# Nanobody variants against a gammaproteobacterial transcriptional regulator

Target, a transcriptional regulator from Gammaproteobacteria: MMSCEQHDYIEIACLYRYPVRLTLTNGEHIAGVALDTARNDDQEECLKLRIGDEVRLLPLASLACMIAARPNPHFVQVDFD

Starting nanobody, numbered sequentially: AVQLQASGGGFVQPGGSLRLSCAASGFTFVIALDGWFRQAPGKEREFVSAILVKTGVLYYADSVKGRFTISRDNSKNTVYLQMNSLRAEDTATYYCAAVLSVEVITFGGFDYWGQGTQVTVSS

Backbone model:
């Protein structure tokens, strides 16, 4: 379960449209630009991520780690457990 | 306590190369992020490069990208900075620094610093 502090870093990445590299709990790696949070059809809170010309919704519960793709003033790496 | 020992500085002509090393010792924590900073006389310390130890993700300041390469030997707890195509503006004291493993890693979290090694690029 994501803590309030961990969730704040997701919101910061979205607010500033930071490029990030995500590791999912299933081991998948995905890179893209953080856009917003939204709920999917199953009412799970998700990170909306732009990947090239496409957008994906990734459940927050599926995130294991978020890494800054470029230097930014707010984080380098955030671990979610 | 964590101790960082930087070495490899020296005097080099423009266009030349140097390789800096920074060995970490005397600690039980895991280093999460290794970085290099530099400071020229009369200027503020500036970020040069960093490496996330677990993932190998690399970061470079724009002024050194393409000329400098950071790498790490995890078995020796040693980070390196290969500096190629050196310019007079690269003249500075170079410092290695480290962030220990924590849940959130930031560029402001460098709490451990080496003594620095001088790099002088002179025509």
């Amino acid at each position: 379960m994501m803590s309030c502090e961990q969730h704040d870093y997701i919101e910061i990445a979205c607010l500033y449209r930071y490029p990030v590299r995500l590791t999912l709990t299933n081991g998948e790696h995905i890179a893209g630009v953080a856009l917003d949070t939204a709920r999917n059809d199953d009412q799970e809170e998700c990170l909306k991520l732009r990947i090239g010309d496409e957008v994906r919704l990734l459940p927050l519960a599926s995130l294991a780690c978020m890494i800054a793709a470029r230097p930014n003033p707010h984080f380098v790496q955030v671990d979610f457990d | 306590a964590v101790q960082l020992q930087a070495s490899g500085g020296g005097f080099v002509q423009p266009g030349g190369s140097l390789r800096l090393s920074c060995a970490a010792s005397g600690f039980t924590f895991v280093i999460a992020l290794d970085g290099w900073f530099r400071q020229a006389p009369g200027k503020e310390r500036e970020f040069v490069s960093a490496i996330l130890v677990k993932t190998g993700v690399l970061y470079y300041a724009d002024s050194v990208k393409g000329r400098f390469t950071i790498s790490r030997d995890n078995s020796k707890n040693t980070v390196y900075l290969q500096m190629n195509s050196l310019r007079a503006e690269d003249t500075a004291t170079y410092y290695c620094a480290a962030v220990l493993s924590v849940e959130v890693i930031t560029f402001g979290g460098f709490d451990y610093w080496g003594q620095g090694t001088q790099v002088t690029v002179s025509s």

All structures and binding effects described here were predicted by computation, not measured in a laboratory.

## Step 1: V104Y

With V104Y in place, predicted binding fell. Val104, in the binder's CDR3, had packed against the target's Tyr9 and Val78. The variant could not be placed reliably on the target, so crowding by the larger ring was only a possible explanation. The starting design remained the running best.

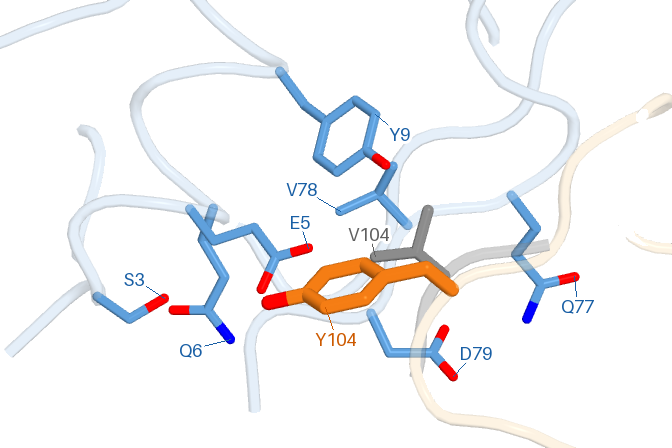
V104Y near target Tyr9 and Val78, with the old side chain in gray, the new one in orange and target residues in blue. In every panel, a dashed line is a polar contact in that particular model; the text counts only contacts that most of the models share.

## Step 2: V57A

Modelled binding by the V57A variant trailed that of the running best. Val57 in CDR2 had rested on the target's Ile67. No dependable structure emerged with alanine, which may have been too short to cover that hydrophobic side chain. Valine was kept.

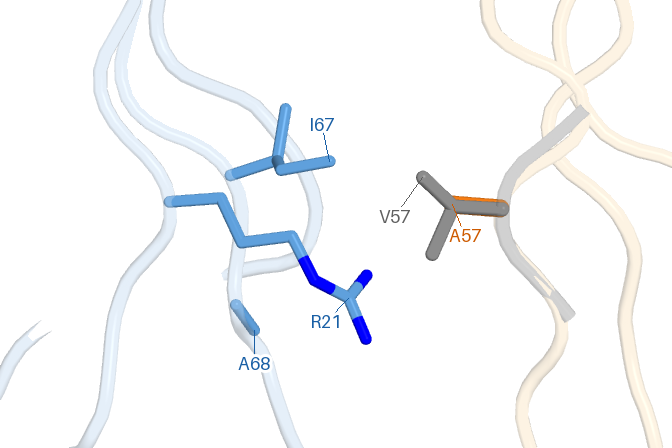
V57A beside target Arg21, Ile67 and Ala68.

## Step 3: V104W

According to the prediction, the V104W variant bound the target far worse than the running best. Its placement was uncertain, but two aromatic replacements had now lost to valine, the larger by more. This suggested limited room beside the target's Tyr9 and Val78, and Val104 stayed.

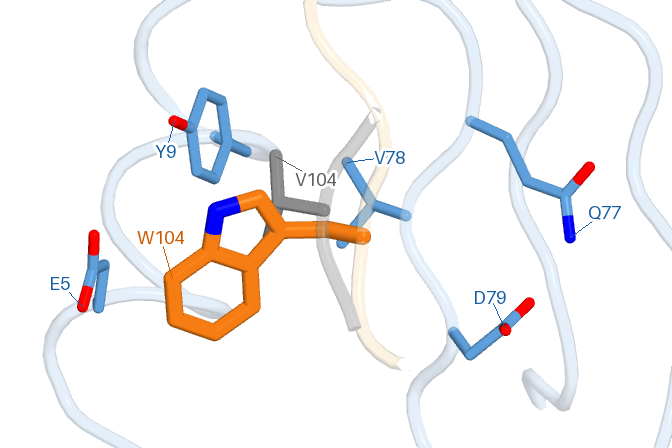
V104W with target Glu5, Tyr9 and Val78.

## Step 4: E103K

Predicted affinity for the E103K variant went up. Glu103 in CDR3 had formed a hydrogen bond to the target's Gln6 and a backbone-to-backbone bond to its Asp79. Lysine lost the first, kept the second and added a salt bridge to target Asp81. A positive charge probably suited these two aspartates better than a negative one. The variant became the running best.

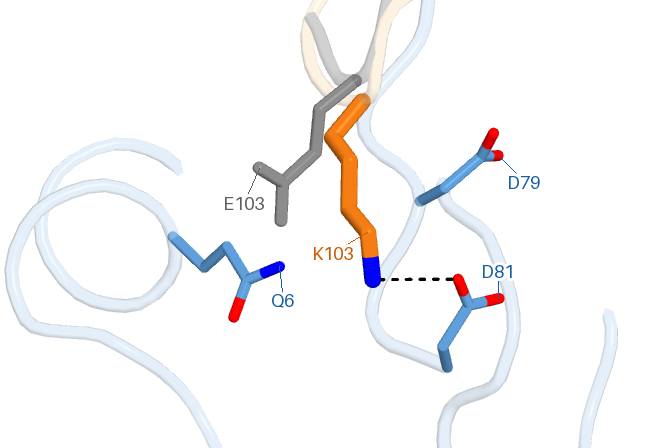
E103K among target Gln6, Asp79 and Asp81.

## Step 5: I105V

With I105V in place, computed binding stayed about level. At this CDR3 position, both residues packed against the target's Val76 and Gln77 and made backbone hydrogen bonds with them, so isoleucine's extra carbon seemed dispensable. Elsewhere, binder Leu52 gained contact with target Gln77, while binder Thr106 lost contact with target Phe75. Ile105 was retained.

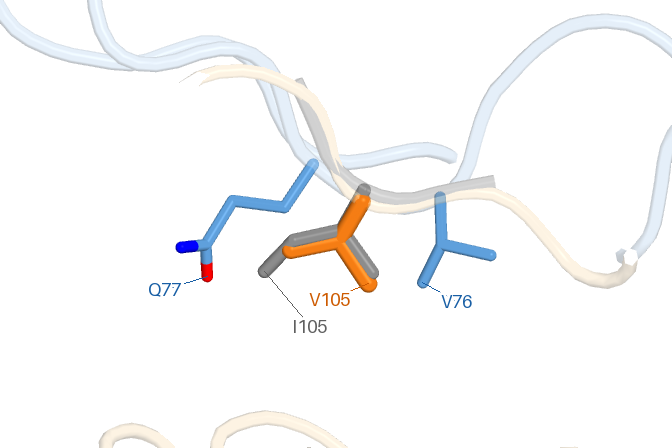
I105V next to target Val76 and Gln77.

## Step 6: D34S

Predicted binding by the D34S variant surpassed that of the running best. Neither residue at this CDR1 position touched the target consistently, so contacts did not explain the gain. Removing a charge next to binder Leu33, which lay against target Val76, may have helped indirectly. D34S was carried forward with E103K.

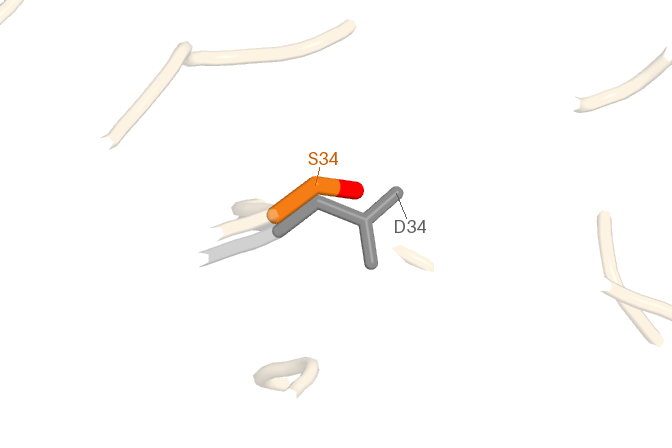
D34S, with no target residue close enough to be drawn.

## Step 7: L52M

The L52M variant was predicted to bind far worse than the running best. Leu52 in CDR2 had bridged the target's Ile67 and Val76, whereas methionine gave no trustworthy arrangement of the complex. Although also hydrophobic, its longer, more flexible chain may have fitted that surface poorly. Leucine stayed.

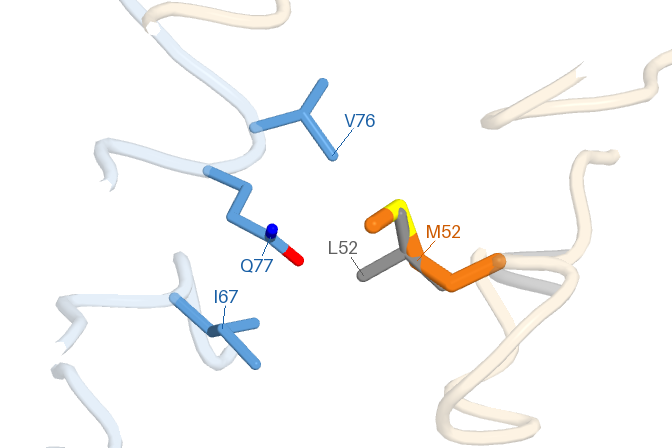
L52M near target Ile67, Val76 and Gln77.

## Step 8: L58T

Predicted affinity for the L58T variant stayed about the same. Neither leucine nor threonine at this CDR2 position made lasting contact with the target, which probably explained the tolerance. Binder Thr55 lost its packing against target Ile67 at no evident cost. The mutation was not adopted.

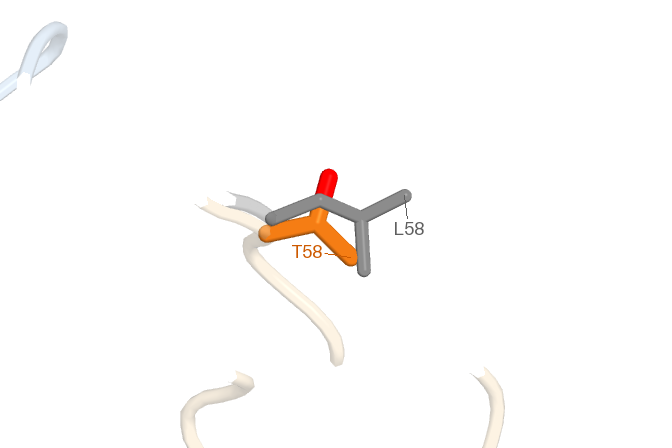
L58T, with no target residue within drawing range.

## Step 9: V57S

With V57S in place, modelled binding fell sharply. Where valine had packed against the target's Ile67, serine only grazed it, and a new contact between binder Leu52 and target Gln77 did not compensate. Together with V57A, this suggested that shrinking the side chain was costly and making it polar more so. Val57 remained.

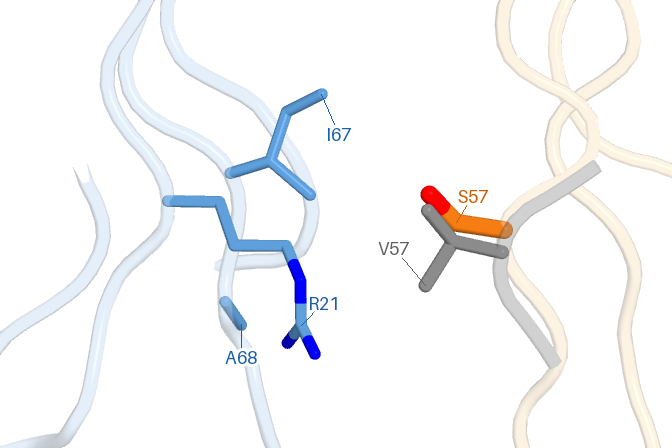
V57S with target Arg21, Ile67 and Ala68.

## Step 10: L52I

Computed binding by the L52I variant trailed far behind that of the running best. Isoleucine still touched the target's Ile67 and Val76, but binder Thr55 and Val57 both lost contact with Ile67. Branching closer to the backbone may have shifted CDR2. As with methionine, hydrophobicity alone seemed insufficient, and Leu52 was kept.

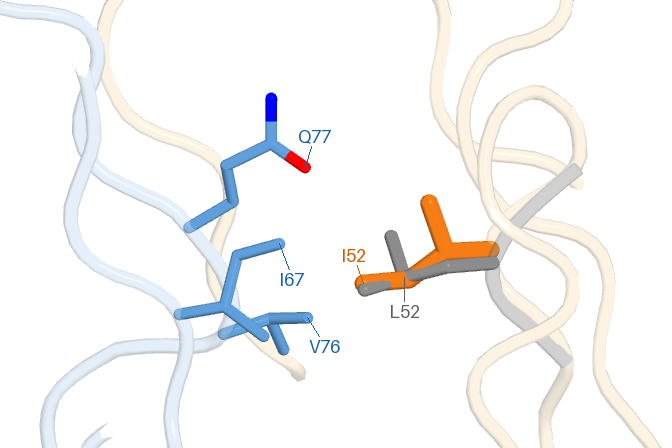
L52I beside target Ile67, Val76 and Gln77.

## Step 11: K103D

According to the prediction, the K103D variant bound much more weakly than the running best. The backbone hydrogen bond to the target's Asp79 survived, which pointed to the side chain as the cause. Repulsion from target Asp79 and Asp81 was a likely reason, consistent with the earlier gain on replacing glutamate. Lysine stayed.

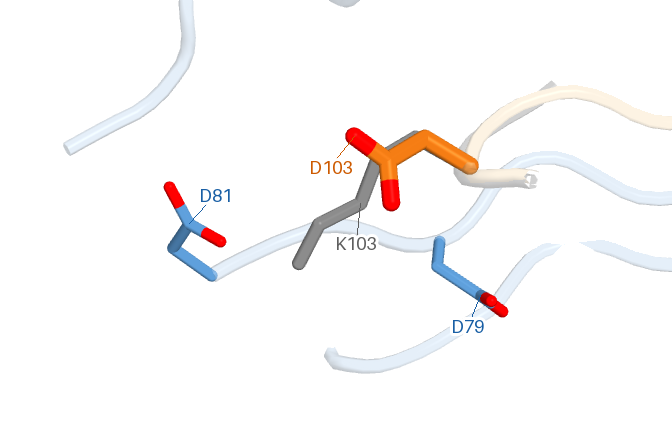
K103D near target Asp79 and Asp81.

## Step 12: Y59H

Predicted affinity for the Y59H variant went down steeply. Tyr59 in CDR2 had hydrogen-bonded to the backbone of the target's Ala68 and packed against its Arg70, Pro71 and Val76. The variant's contacts could not be assigned with confidence, but histidine's smaller, more polar ring may have been unable to span that site. Tyrosine was retained.

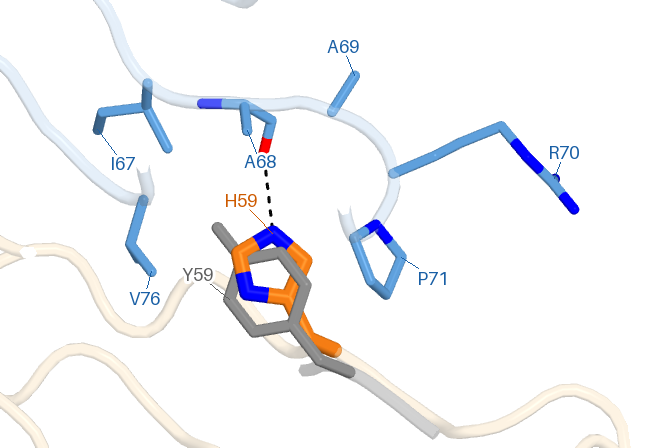
Y59H among target Ala68, Arg70, Pro71 and Val76.

## Step 13: T106V

With T106V in place, expected binding fell. Threonine and valine both lay against the target's Phe75 from this CDR3 position, so the contacts left the loss unexplained. Because the two are similar in shape, threonine's hydroxyl may have mattered to the loop or its solvation. Thr106 stayed.

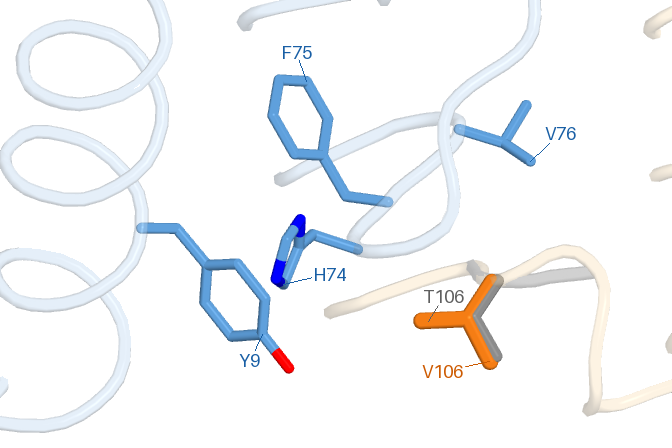
T106V near target Tyr9, His74, Phe75 and Val76.

## Step 14: I105E

Modelled binding by the I105E variant fell far short of that of the running best. Ile105 had combined backbone hydrogen bonds with packing against the target's Val76 and Gln77, and glutamate yielded no reliable complex. Partly burying a charge where isoleucine and valine had both served was probably unfavorable. The mutation was dropped.

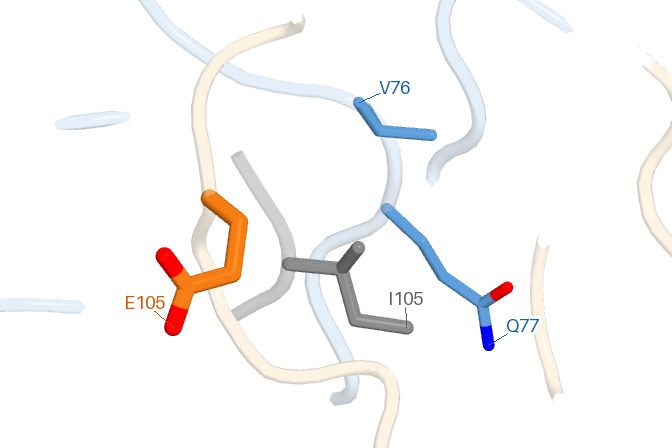
I105E beside target Val76 and Gln77.

## Step 15: K103N

The K103N variant was predicted to bind worse than the running best. Asparagine kept the backbone bond to the target's Asp79, while binder Thr55 lost contact with target Ile67. This neutral residue cost less than aspartate had, which fitted a preference for positive charge here. Lys103 remained.

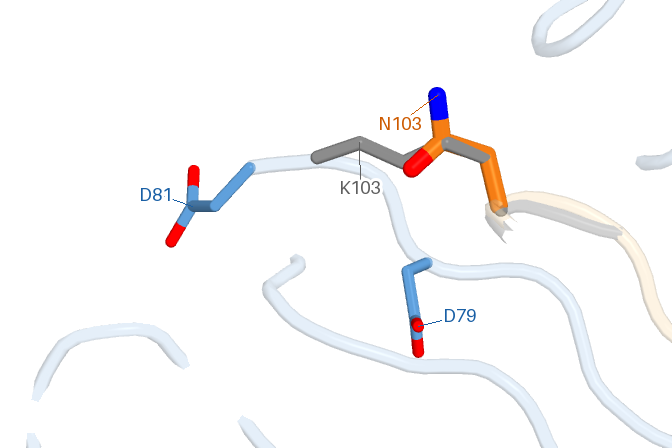
K103N with target Asp79 and Asp81.

## Step 16: Y59I

Predicted affinity for the Y59I variant went down by a wide margin. How it sat on the target was unclear. Isoleucine lacked both the hydroxyl that could reach the backbone of target Ala68 and a flat ring to lay against Arg70, Pro71 and Val76, and either loss may have mattered. Tyr59 was kept.

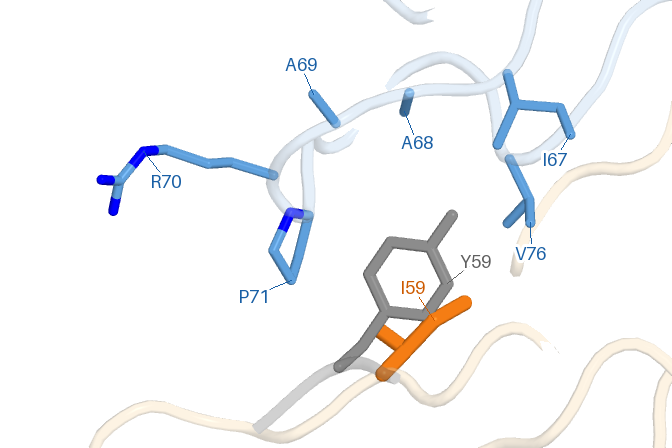
Y59I near target Ala68, Arg70, Pro71 and Val76.

## Step 17: V102S

With V102S in place, computed binding rose. Both valine and serine at this CDR3 position only brushed the target's Asp79, so no new contact accounted for the gain. A small polar residue may have better suited the edge of the interface or the shape of the loop. The mutation was carried forward.

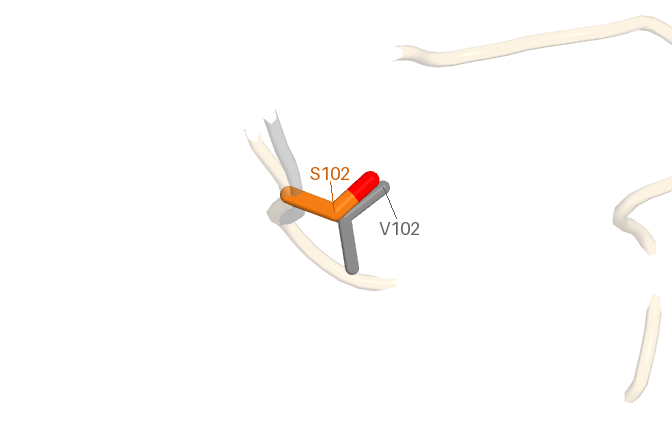
V102S, with no target residue near enough to be shown.

## What the predictions favored

The best design carried D34S+V102S+E103K: AVQLQASGGGFVQPGGSLRLSCAASGFTFVIALSGWFRQAPGKEREFVSAILVKTGVLYYADSVKGRFTISRDNSKNTVYLQMNSLRAEDTATYYCAAVLSSKVITFGGFDYWGQGTQVTVSS

It was predicted to bind far better than the start, and its interface was modelled with confidence.

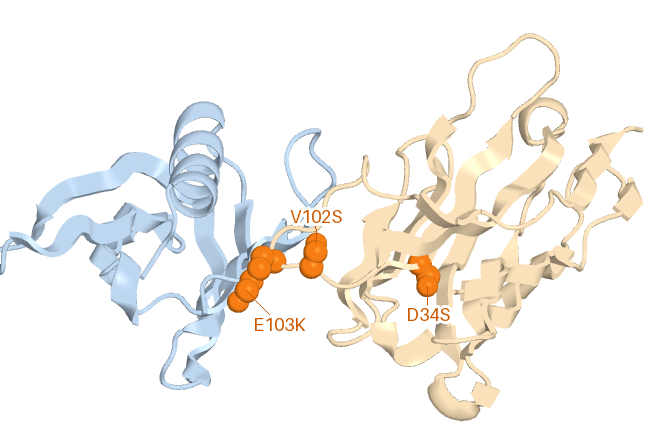
The final complex, with the target in pale blue, the binder in pale orange and the side chains changed by D34S+V102S+E103K as orange spheres.

The predictions favored closely fitted hydrophobic side chains over the target's Ile67 and Val76. Binder Leu52 touched both, Thr55 and Val57 covered Ile67, and Leu33 and Phe107 met Val76. Tyr59 added aromatic packing and a hydrogen bond to the backbone of target Ala68. Leu33, Thr55 and Phe107 were never varied, so their importance was untested.

CDR3 made backbone hydrogen bonds along the target strand from Val76 to Asp79. Here the predictions favored a compact valine at binder position 104, isoleucine or valine at 105, threonine at 106 and lysine at 103. In the final model, Lys103 hydrogen-bonded to the backbone of target Asp81 in place of the earlier salt bridge, so general charge matching may have mattered more than one fixed pair. Serine was preferred at binder positions 34 and 102 despite little or no target contact.

The binder changes to avoid, by these predictions, were aromatic bulk at 104, negative charge at 103 or 105, smaller or polar residues at 57, histidine or isoleucine in place of Tyr59, and even conservative replacements of Leu52.